# Designing a Minibinder for a Fur Family Zinc Uptake Regulator

The target is a Fur family transcriptional regulator, the zinc uptake regulator.

Target sequence: MGWSDELEADLLMGVRSMNKLDYAMEKLSDNGFKLTNKRHKMLNILMQEDRYLSAKDVQEKMLEHFRGISPDTIYRNLYTFVDLGLVEVTELEGERIFRFSCDLHDDHHHHHFICTDCGNTKELEDCPMSYFSDQLPNCEIKSHRFEIFGLCENCSHH

Starting binder sequence: GPEDEIPVEIDAKRVNGIYYITVTVERGGETTEYEATLDPKISNLAFIEDEKRGIAIFIVRRNDDLITVYVDPEVPTYEYDVEVQQ

Co-folded model of the target and the binder:
Amino acid sequence: MGWSDELEADLLMGVRSMNKLDYAMEKLSDNGFKLTNKRHKMLNILMQEDRYLSAKDVQEKMLEHFRGISPDTIYRNLYTFVDLGLVEVTELEGERIFRFSCDLHDDHHHHHFICTDCGNTKELEDCPMSYFSDQLPNCEIKSHRFEIFGLCENCSHH
Amino acid sequence: GPEDEIPVEIDAKRVNGIYYITVTVERGGETTEYEATLDPKISNLAFIEDEKRGIAIFIVRRNDDLITVYVDPEVPTYEYDVEVQQ
């Protein structure tokens, strides 16, 4: 090993990040979609931002790479990614917002805090269903979603 | 139309489990050679971007003997299935 431990760790972190994007692109190919630079850049933007973005937010960032890219192109690709499980979608105040969700390592129960101003997302560790089980006696629970919307530490005026 | 076809030559071989791919693209009288490696233990995808020429190339391993190469130079993306040399 001719490298410092610090350098080796940086290389491994870079490889893991590329693996997530590569896996997403591989999943597109496996499902019959052509691989294009637009799809690659859009998924990379979502992955690097790691927060919920509106289609307008995505379009604005994509315009830095592809002048004239239409909202229709953005929406069609976002929903392709949602259909394939590469991107999650939720609704905030009547608007659809999107986040990269392709995870190589596990299927976590995703409970999130979502900042309404900047989209900053915080993962919540505990499942809230333990607090509500007594309120649902004899019910069969098939699924749940738990999201908290508010202002993060950067957008709060504390 | 006259710009619908871009001549592409692809060579791929596997040595000790690592894929070595050369993609040669001829466009407008200019020939450009791109080289990539793909280690399936790390990723089944390799990516090359030539921003100057507006070309993106994606290489996906299908199995030990087959890769798919996507060449995205313009609106039409060209797709090639390539048998890997032993």

All structures and binding outcomes described here are computational predictions, not measurements.

## Trial 1: N44Y and L45V

Substituting N44Y and L45V into the starting binder makes predicted affinity much lower. Originally, the binder's loop residue Asn44 hydrogen-bonds to target Glu26, while Leu45, on strand 4, rests against target Asp22 and Met25. The variant cannot be placed reliably on the target. Tyrosine may be too long to reproduce the hydrogen bond, or valine too short to reach Met25. The starting design remains the parent sequence.

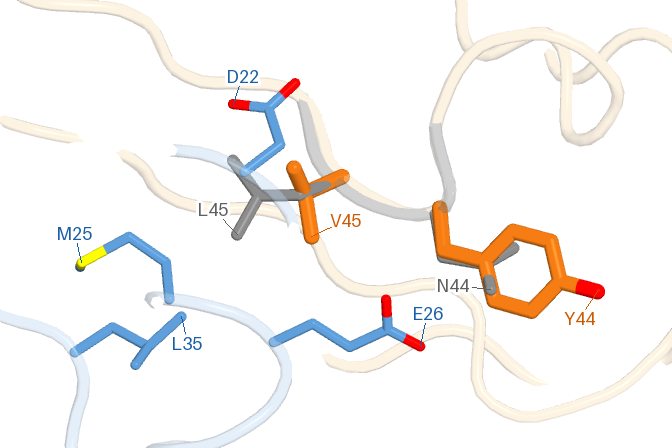
L45V and N44Y laid onto the earlier pose near target Asp22, Met25, Glu26 and Leu35, with old side chains in gray, new ones in orange and target residues in blue. Dashes in these pictures mark polar contacts in a single prediction; the text goes by what most predictions agree on, which may be fewer bonds.

## Trial 2: T37I and R62K

Computed binding goes up with T37I and R62K. On binder strand 5, Lys62 does what arginine did, forming a hydrogen bond to target Ser29 and a salt bridge to Asp30. Position 37, on strand 3, has no consistent contact before or after. Elsewhere, binder Ile42 now meets target Val15 and binder Val60 meets target Ser29, suggesting a closer fit that cannot be credited to either substitution alone. Both enter the parent sequence.

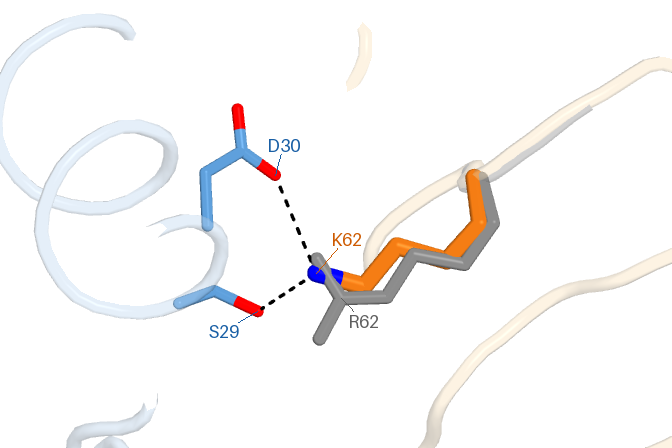
R62K beside target Ser29 and Asp30, with the old binder laid onto the new pose.

## Trial 3: F47M and K62L

With F47M and K62L, predicted affinity is far lower. The parent's Phe47, on strand 4, lies against target His40, and flexible methionine lacks its flat aromatic face. Leucine at binder position 62 can neither hydrogen-bond to target Ser29 nor pair with Asp30. Either loss could explain why no dependable complex emerges, and both substitutions are discarded.

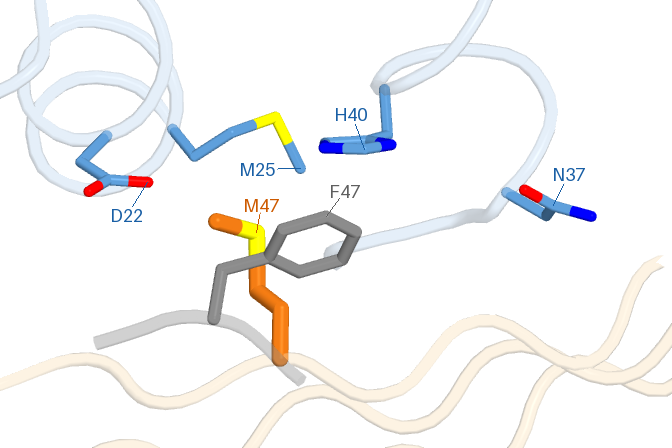
F47M among target Asp22, Met25, Asn37 and His40.

## Trial 4: V15G and Y20K

V15G and Y20K leave computed binding about the same. Binder position 15, on strand 1, stays out of the interface. On strand 2, Tyr20 touches target Met1, a contact that lysine does not keep. That contact, at the very end of the target chain, appears to contribute little. The parent sequence is unchanged.

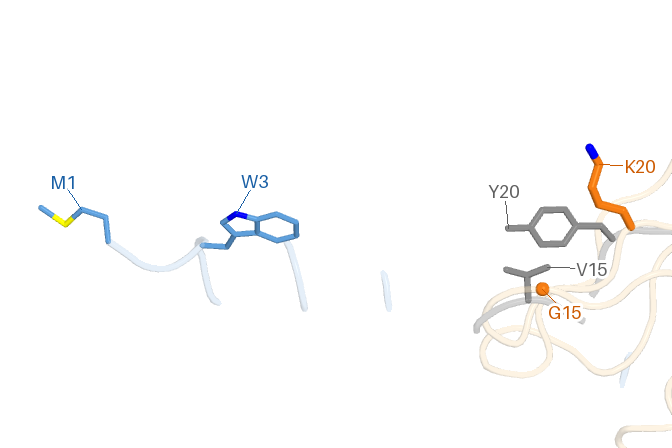
Y20K and V15G, shown with target Met1 and Trp3.

## Trial 5: Y20P and E51Q

Predicted affinity is essentially unchanged by Y20P and E51Q. Proline also gives up the contact with target Met1, and binder loop position 51 engages the target in neither form. The binder moves somewhat, losing the salt bridge from its Glu49 to target Lys41 and the contact between its Thr77 and target Thr36. These interactions seem dispensable, but with no gain, neither substitution is kept.

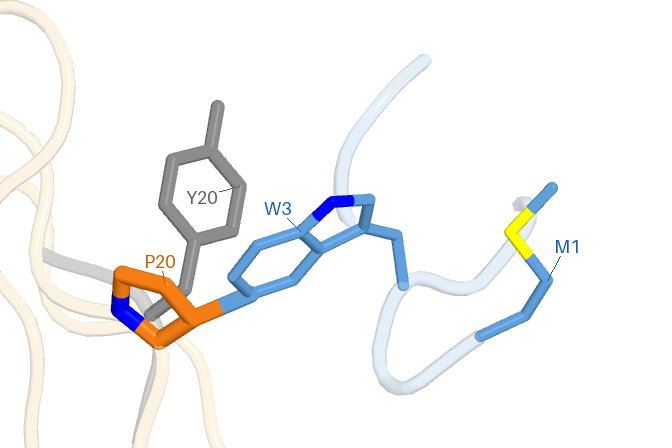
Y20P near target Met1 and Trp3.

## Trial 6: E35K and Y80D

The pair E35K and Y80D gives higher predicted affinity. Glu35, on binder strand 3, had no regular partner, whereas Lys35 hydrogen-bonds to the backbone of target Met1 and lies against Met1 and Trp3. Lysine suits such a site because its amino group can donate to a backbone carbonyl while its hydrocarbon stem covers nonpolar surface.

Position 80, on strand 7, remains outside the interface, and binder Thr77 loses its hydrogen bond and packing with target Lys34. The new Lys35 contacts are the likeliest source of the gain, although Y80D is not tested separately. Both substitutions join the parent sequence.

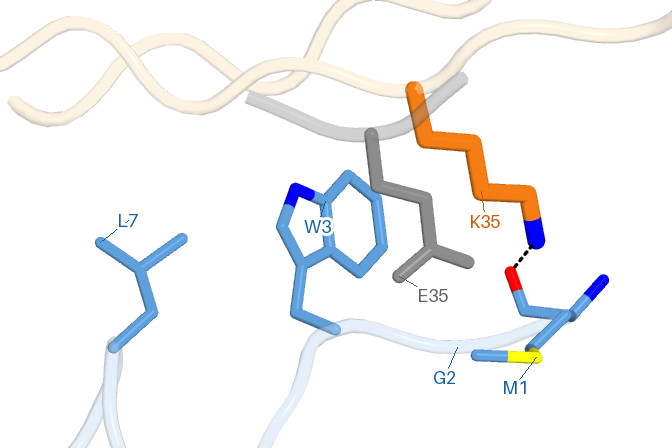
E35K with target Met1, Gly2, Trp3 and Leu7.

## Trial 7: R27K and F47Y

Computed binding holds roughly level after R27K and F47Y. Binder position 27, on strand 2, makes no lasting contact either way. Tyr47 preserves the ring contact with target His40 and adds a hydrogen bond to target Asn37, while binder Ile37 loses a contact it now makes with target Leu7. Position 47 thus appears to accept either ring, with no net benefit from the hydroxyl. The parent sequence stands.

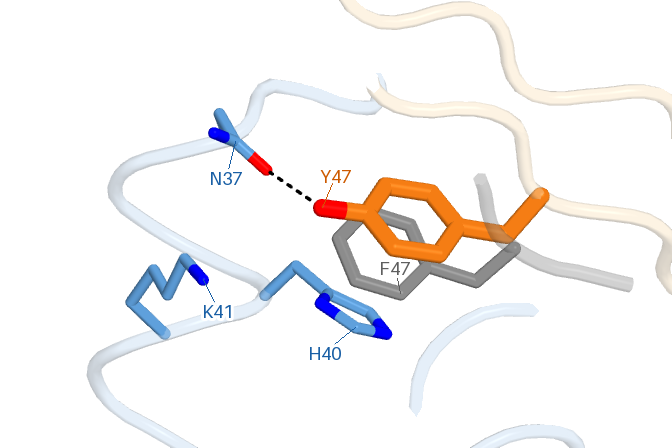
F47Y beside target Asn37, His40 and Lys41.

## Trial 8: F47T and F58L

Combining F47T with F58L sends computed binding sharply down. Phe58, on binder strand 5, is central to the interface, touching target Met25, Leu35, Thr36, Asn37 and His40. Leucine is hydrophobic but offers less surface, and threonine at position 47 removes the other ring next to His40. The variant has no reliable bound arrangement, plausibly because this patch is left underfilled, and it is rejected.

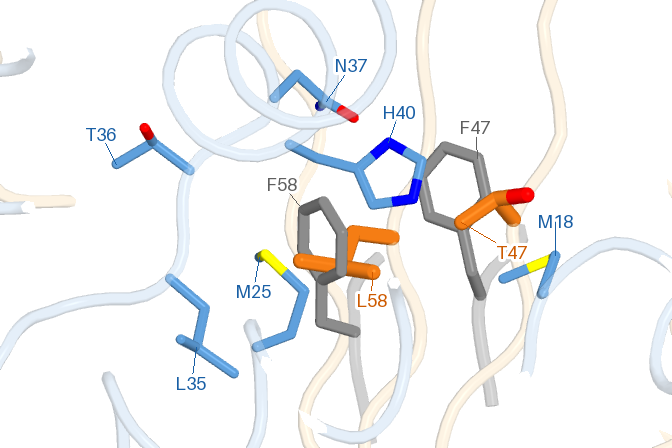
F58L and F47T among target Met18, Met25, Leu35, Thr36, Asn37 and His40.

## Trial 9: T31V and I42E

T31V and I42E make little difference to predicted affinity. Binder position 31, on strand 3, remains free of the target. In the loop at position 42, glutamate touches target Val15 just as isoleucine did, perhaps through its methylene groups, so this site does not seem to require a fully nonpolar residue. Neither substitution is carried forward.

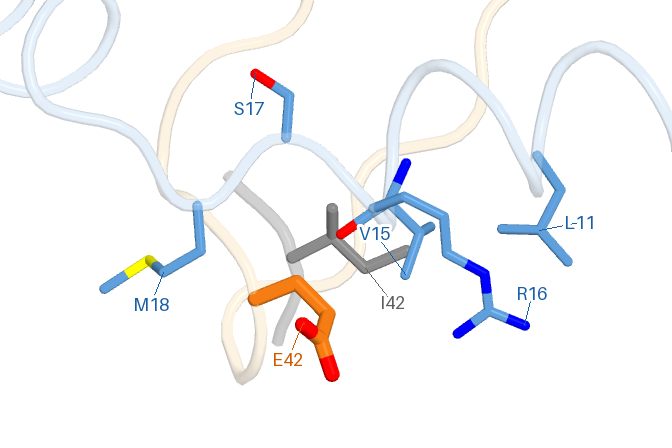
I42E near target Leu11, Val15, Arg16, Ser17 and Met18.

## Trial 10: I37V and F58L

Predicted affinity is much lower for I37V with F58L. In the current parent, binder Ile37 nestles against target Trp3, Leu7 and Leu11, and valine would shorten its reach. No trustworthy complex is obtained. Since F58L also appears in trial 8, loss of the Phe58 ring is the leading suspect, though a cost from valine cannot be excluded. The parent sequence is retained.

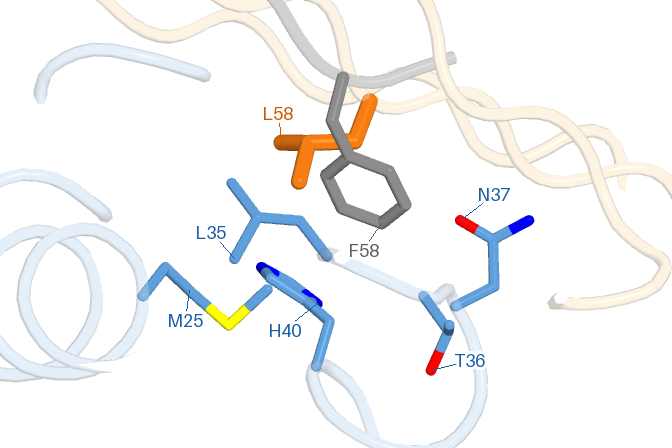
F58L surrounded by target Met25, Leu35, Thr36, Asn37 and His40.

## Trial 11: Y20R and E49I

Computed binding goes down steeply with Y20R and E49I. The parent's Tyr20 now rests on target Trp3; arginine keeps that contact and adds a salt bridge to target Glu8. On binder strand 4, however, Glu49 hydrogen-bonds to target Asn37, which isoleucine only grazes. Given the earlier tolerance at position 20, the missing hydrogen bond is the more probable cause. Both substitutions are dropped.

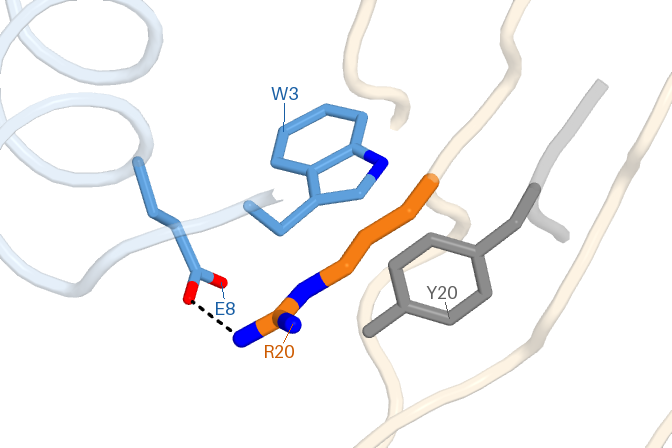
Y20R with target Trp3 and Glu8.

## Trial 12: I42Y and L45N

I42Y together with L45N makes predicted affinity markedly lower. Binder Tyr42 contacts target Ser17 in place of Val15. Asn45 stays against target Asp22 and hydrogen-bonds to its backbone, but gives up leucine's contact with Met25. The hydrogen bond from binder Ser43 to Asp22 also disappears, as does the contact of binder Ile37 with target Leu7. A new polar bond seems a poor exchange for this packing, although the bulky tyrosine may share responsibility. The parent sequence is kept.

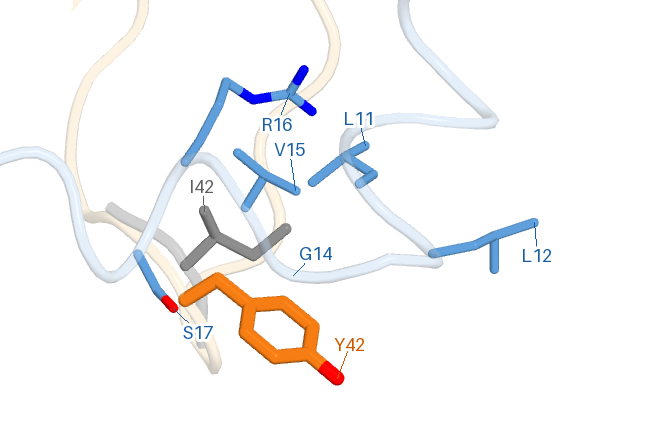
I42Y alongside target Leu11, Leu12, Gly14, Val15, Arg16 and Ser17.

## Trial 13: Y20W and D72A

A large fall in computed binding follows Y20W and D72A. Binder Trp20 maintains the contact with target Trp3. Asp72, on binder strand 6, lies against target Thr36 and hydrogen-bonds to the backbone of Asn37, whereas alanine merely brushes Leu35 and Thr36. Binder Phe58 also loses touch with Asn37. The carboxylate therefore probably anchors this segment of the target and helps seat Phe58. Neither substitution is adopted.

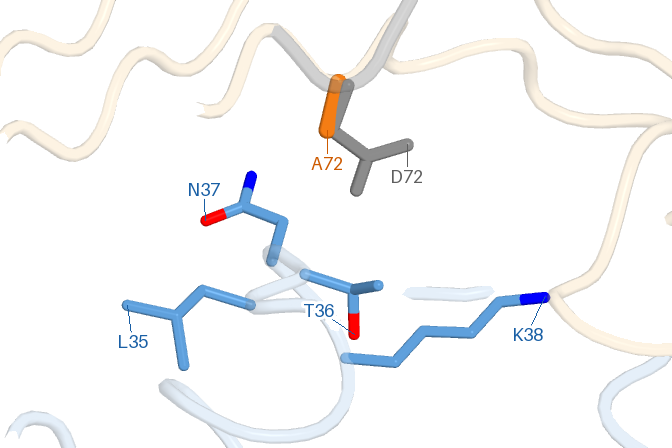
D72A next to target Leu35, Thr36, Asn37 and Lys38.

## Trial 14: F58Y and D72P

Predicted affinity is far lower with F58Y and D72P, and the binder's placement becomes uncertain. Tyrosine brings a hydroxyl into the closely surrounded site of binder Phe58. Proline cannot reproduce the hydrogen bond from Asp72 to the backbone of target Asn37, and may distort strand 6. Because losing Asp72 could be enough, the effect of Tyr58 itself remains unresolved. The variant is set aside.

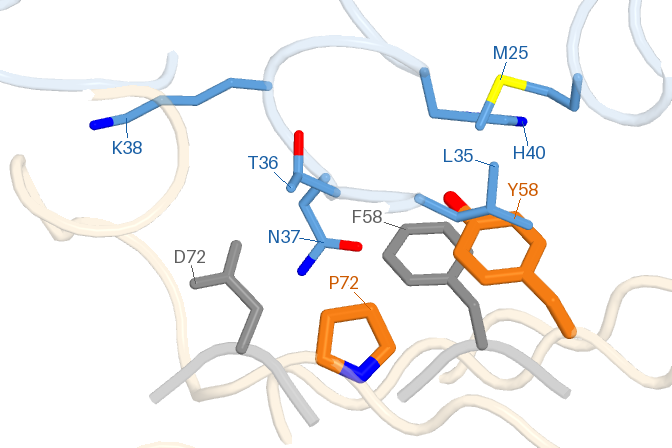
F58Y and D72P with target Met25, Leu35, Thr36, Asn37, Lys38 and His40.

## Trial 15: I37W and K62P

Computed binding goes down with I37W and K62P. Binder Trp37 leaves the target's Trp3, Leu7 and Leu11 patch and only skims Leu12, Gly14 and Val15, suggesting that it is too large for isoleucine's place. Pro62 forfeits the bonds to target Ser29 and Asp30. As the binder repositions, its Leu45 reaches target Glu26, but its Asn44 lets go of that residue. Either substitution could account for the decline, and neither is kept.

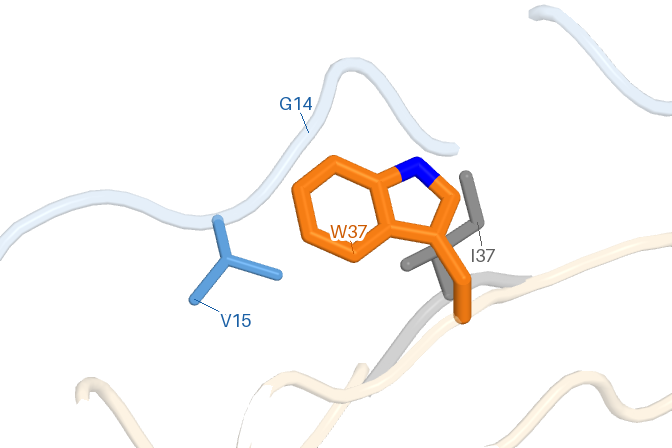
I37W near target Gly14 and Val15, with the old binder laid onto the new pose.

## Trial 16: K35R and F58K

K35R and F58K leave predicted affinity much lower. The binder adopts a different pose in which neither new residue holds onto the target, so the contacts of Lys35 with target Met1 and Trp3 vanish along with all those of Phe58. Burying a charge beside target Met25 and Leu35 would be costly, making Lys58 the likelier cause. The parent sequence stays as it is.

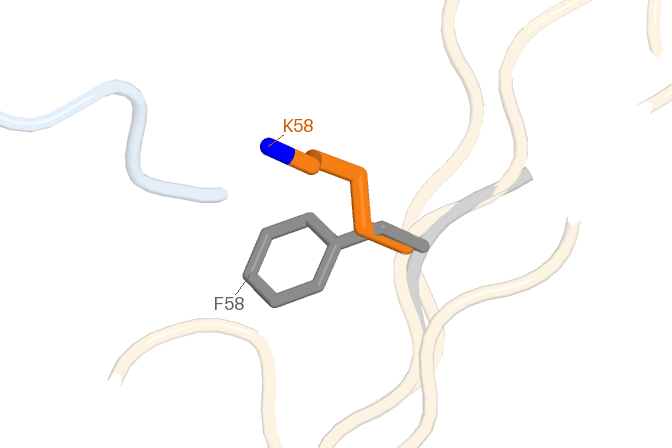
F58K, with the old binder laid onto the new pose and no target residue near enough to draw.

## Trial 17: E49V and E79L

With E49V and E79L, computed binding goes down. Binder Val49 cannot make glutamate's hydrogen bond to target Asn37, and Leu79 loses the faint contact that Glu79 had with target Lys34. The binder slips, separating its Val60 from target Ser29. Together with trial 11, this suggests that branched nonpolar residues suit position 49 poorly. Both substitutions are rejected.

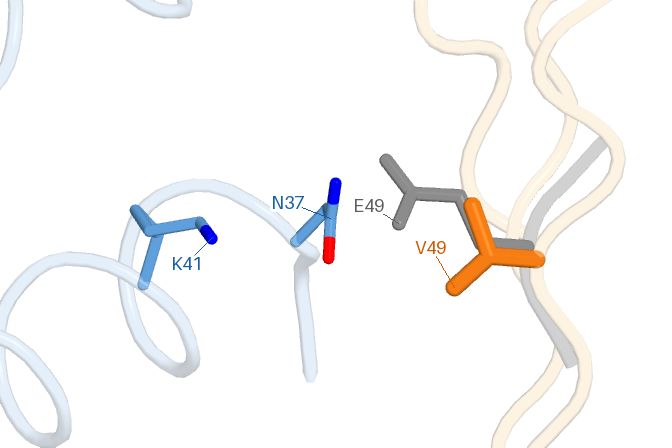
E49V beside target Asn37 and Lys41.

## The final design

The best design is that of trial 6, which carries E35K, T37I, R62K and Y80D. Its predicted affinity is higher than that of the starting binder, and its interface is modelled with confidence.

Final binder sequence: GPEDEIPVEIDAKRVNGIYYITVTVERGGETTEYKAILDPKISNLAFIEDEKRGIAIFIVRKNDDLITVYVDPEVPTYEDDVEVQQ

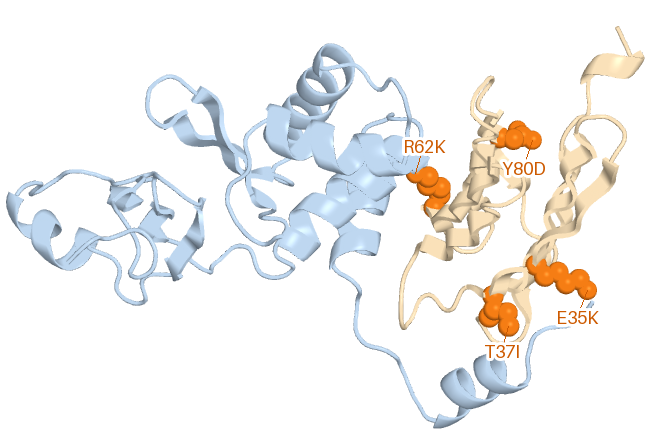
The final complex, with the target in pale blue, the binder in pale orange and side chains that differ from the start as orange spheres.

## What the target wants from a binder

Since substitutions come in pairs, individual preferences are inferences. The predictions favor a core built on binder Phe58, set against the target's Met25, Leu35, Thr36, Asn37 and His40. It is flanked by phenylalanine or tyrosine at position 47, facing His40, and by Leu45, covering Met25. Binder Tyr70, never varied, adds contacts with target Ser29, Lys34 and Leu35.

Around this core, the predictions favor well-placed polar groups. Binder Asp72 and Glu49 hydrogen-bond to target Asn37, Ser43 and Asn44 engage target Asp22 and Glu26, and a basic residue at position 62, lysine in the best design, meets target Ser29 and Asp30. Near the target's N-terminus, Lys35 suits Met1 and Trp3, while the medium-sized Ile37 suits Trp3, Leu7 and Leu11. Binder position 20 appears permissive, and position 42 accepts isoleucine or glutamate.

The changes to avoid are those that accompany lower predicted affinity: replacing Phe58, removing the ring at position 47, shortening Leu45 or making it polar, putting tryptophan at position 37, and placing nonpolar residues at positions 49, 62 or 72. An extra hydrogen bond or salt bridge is not expected to compensate for those losses.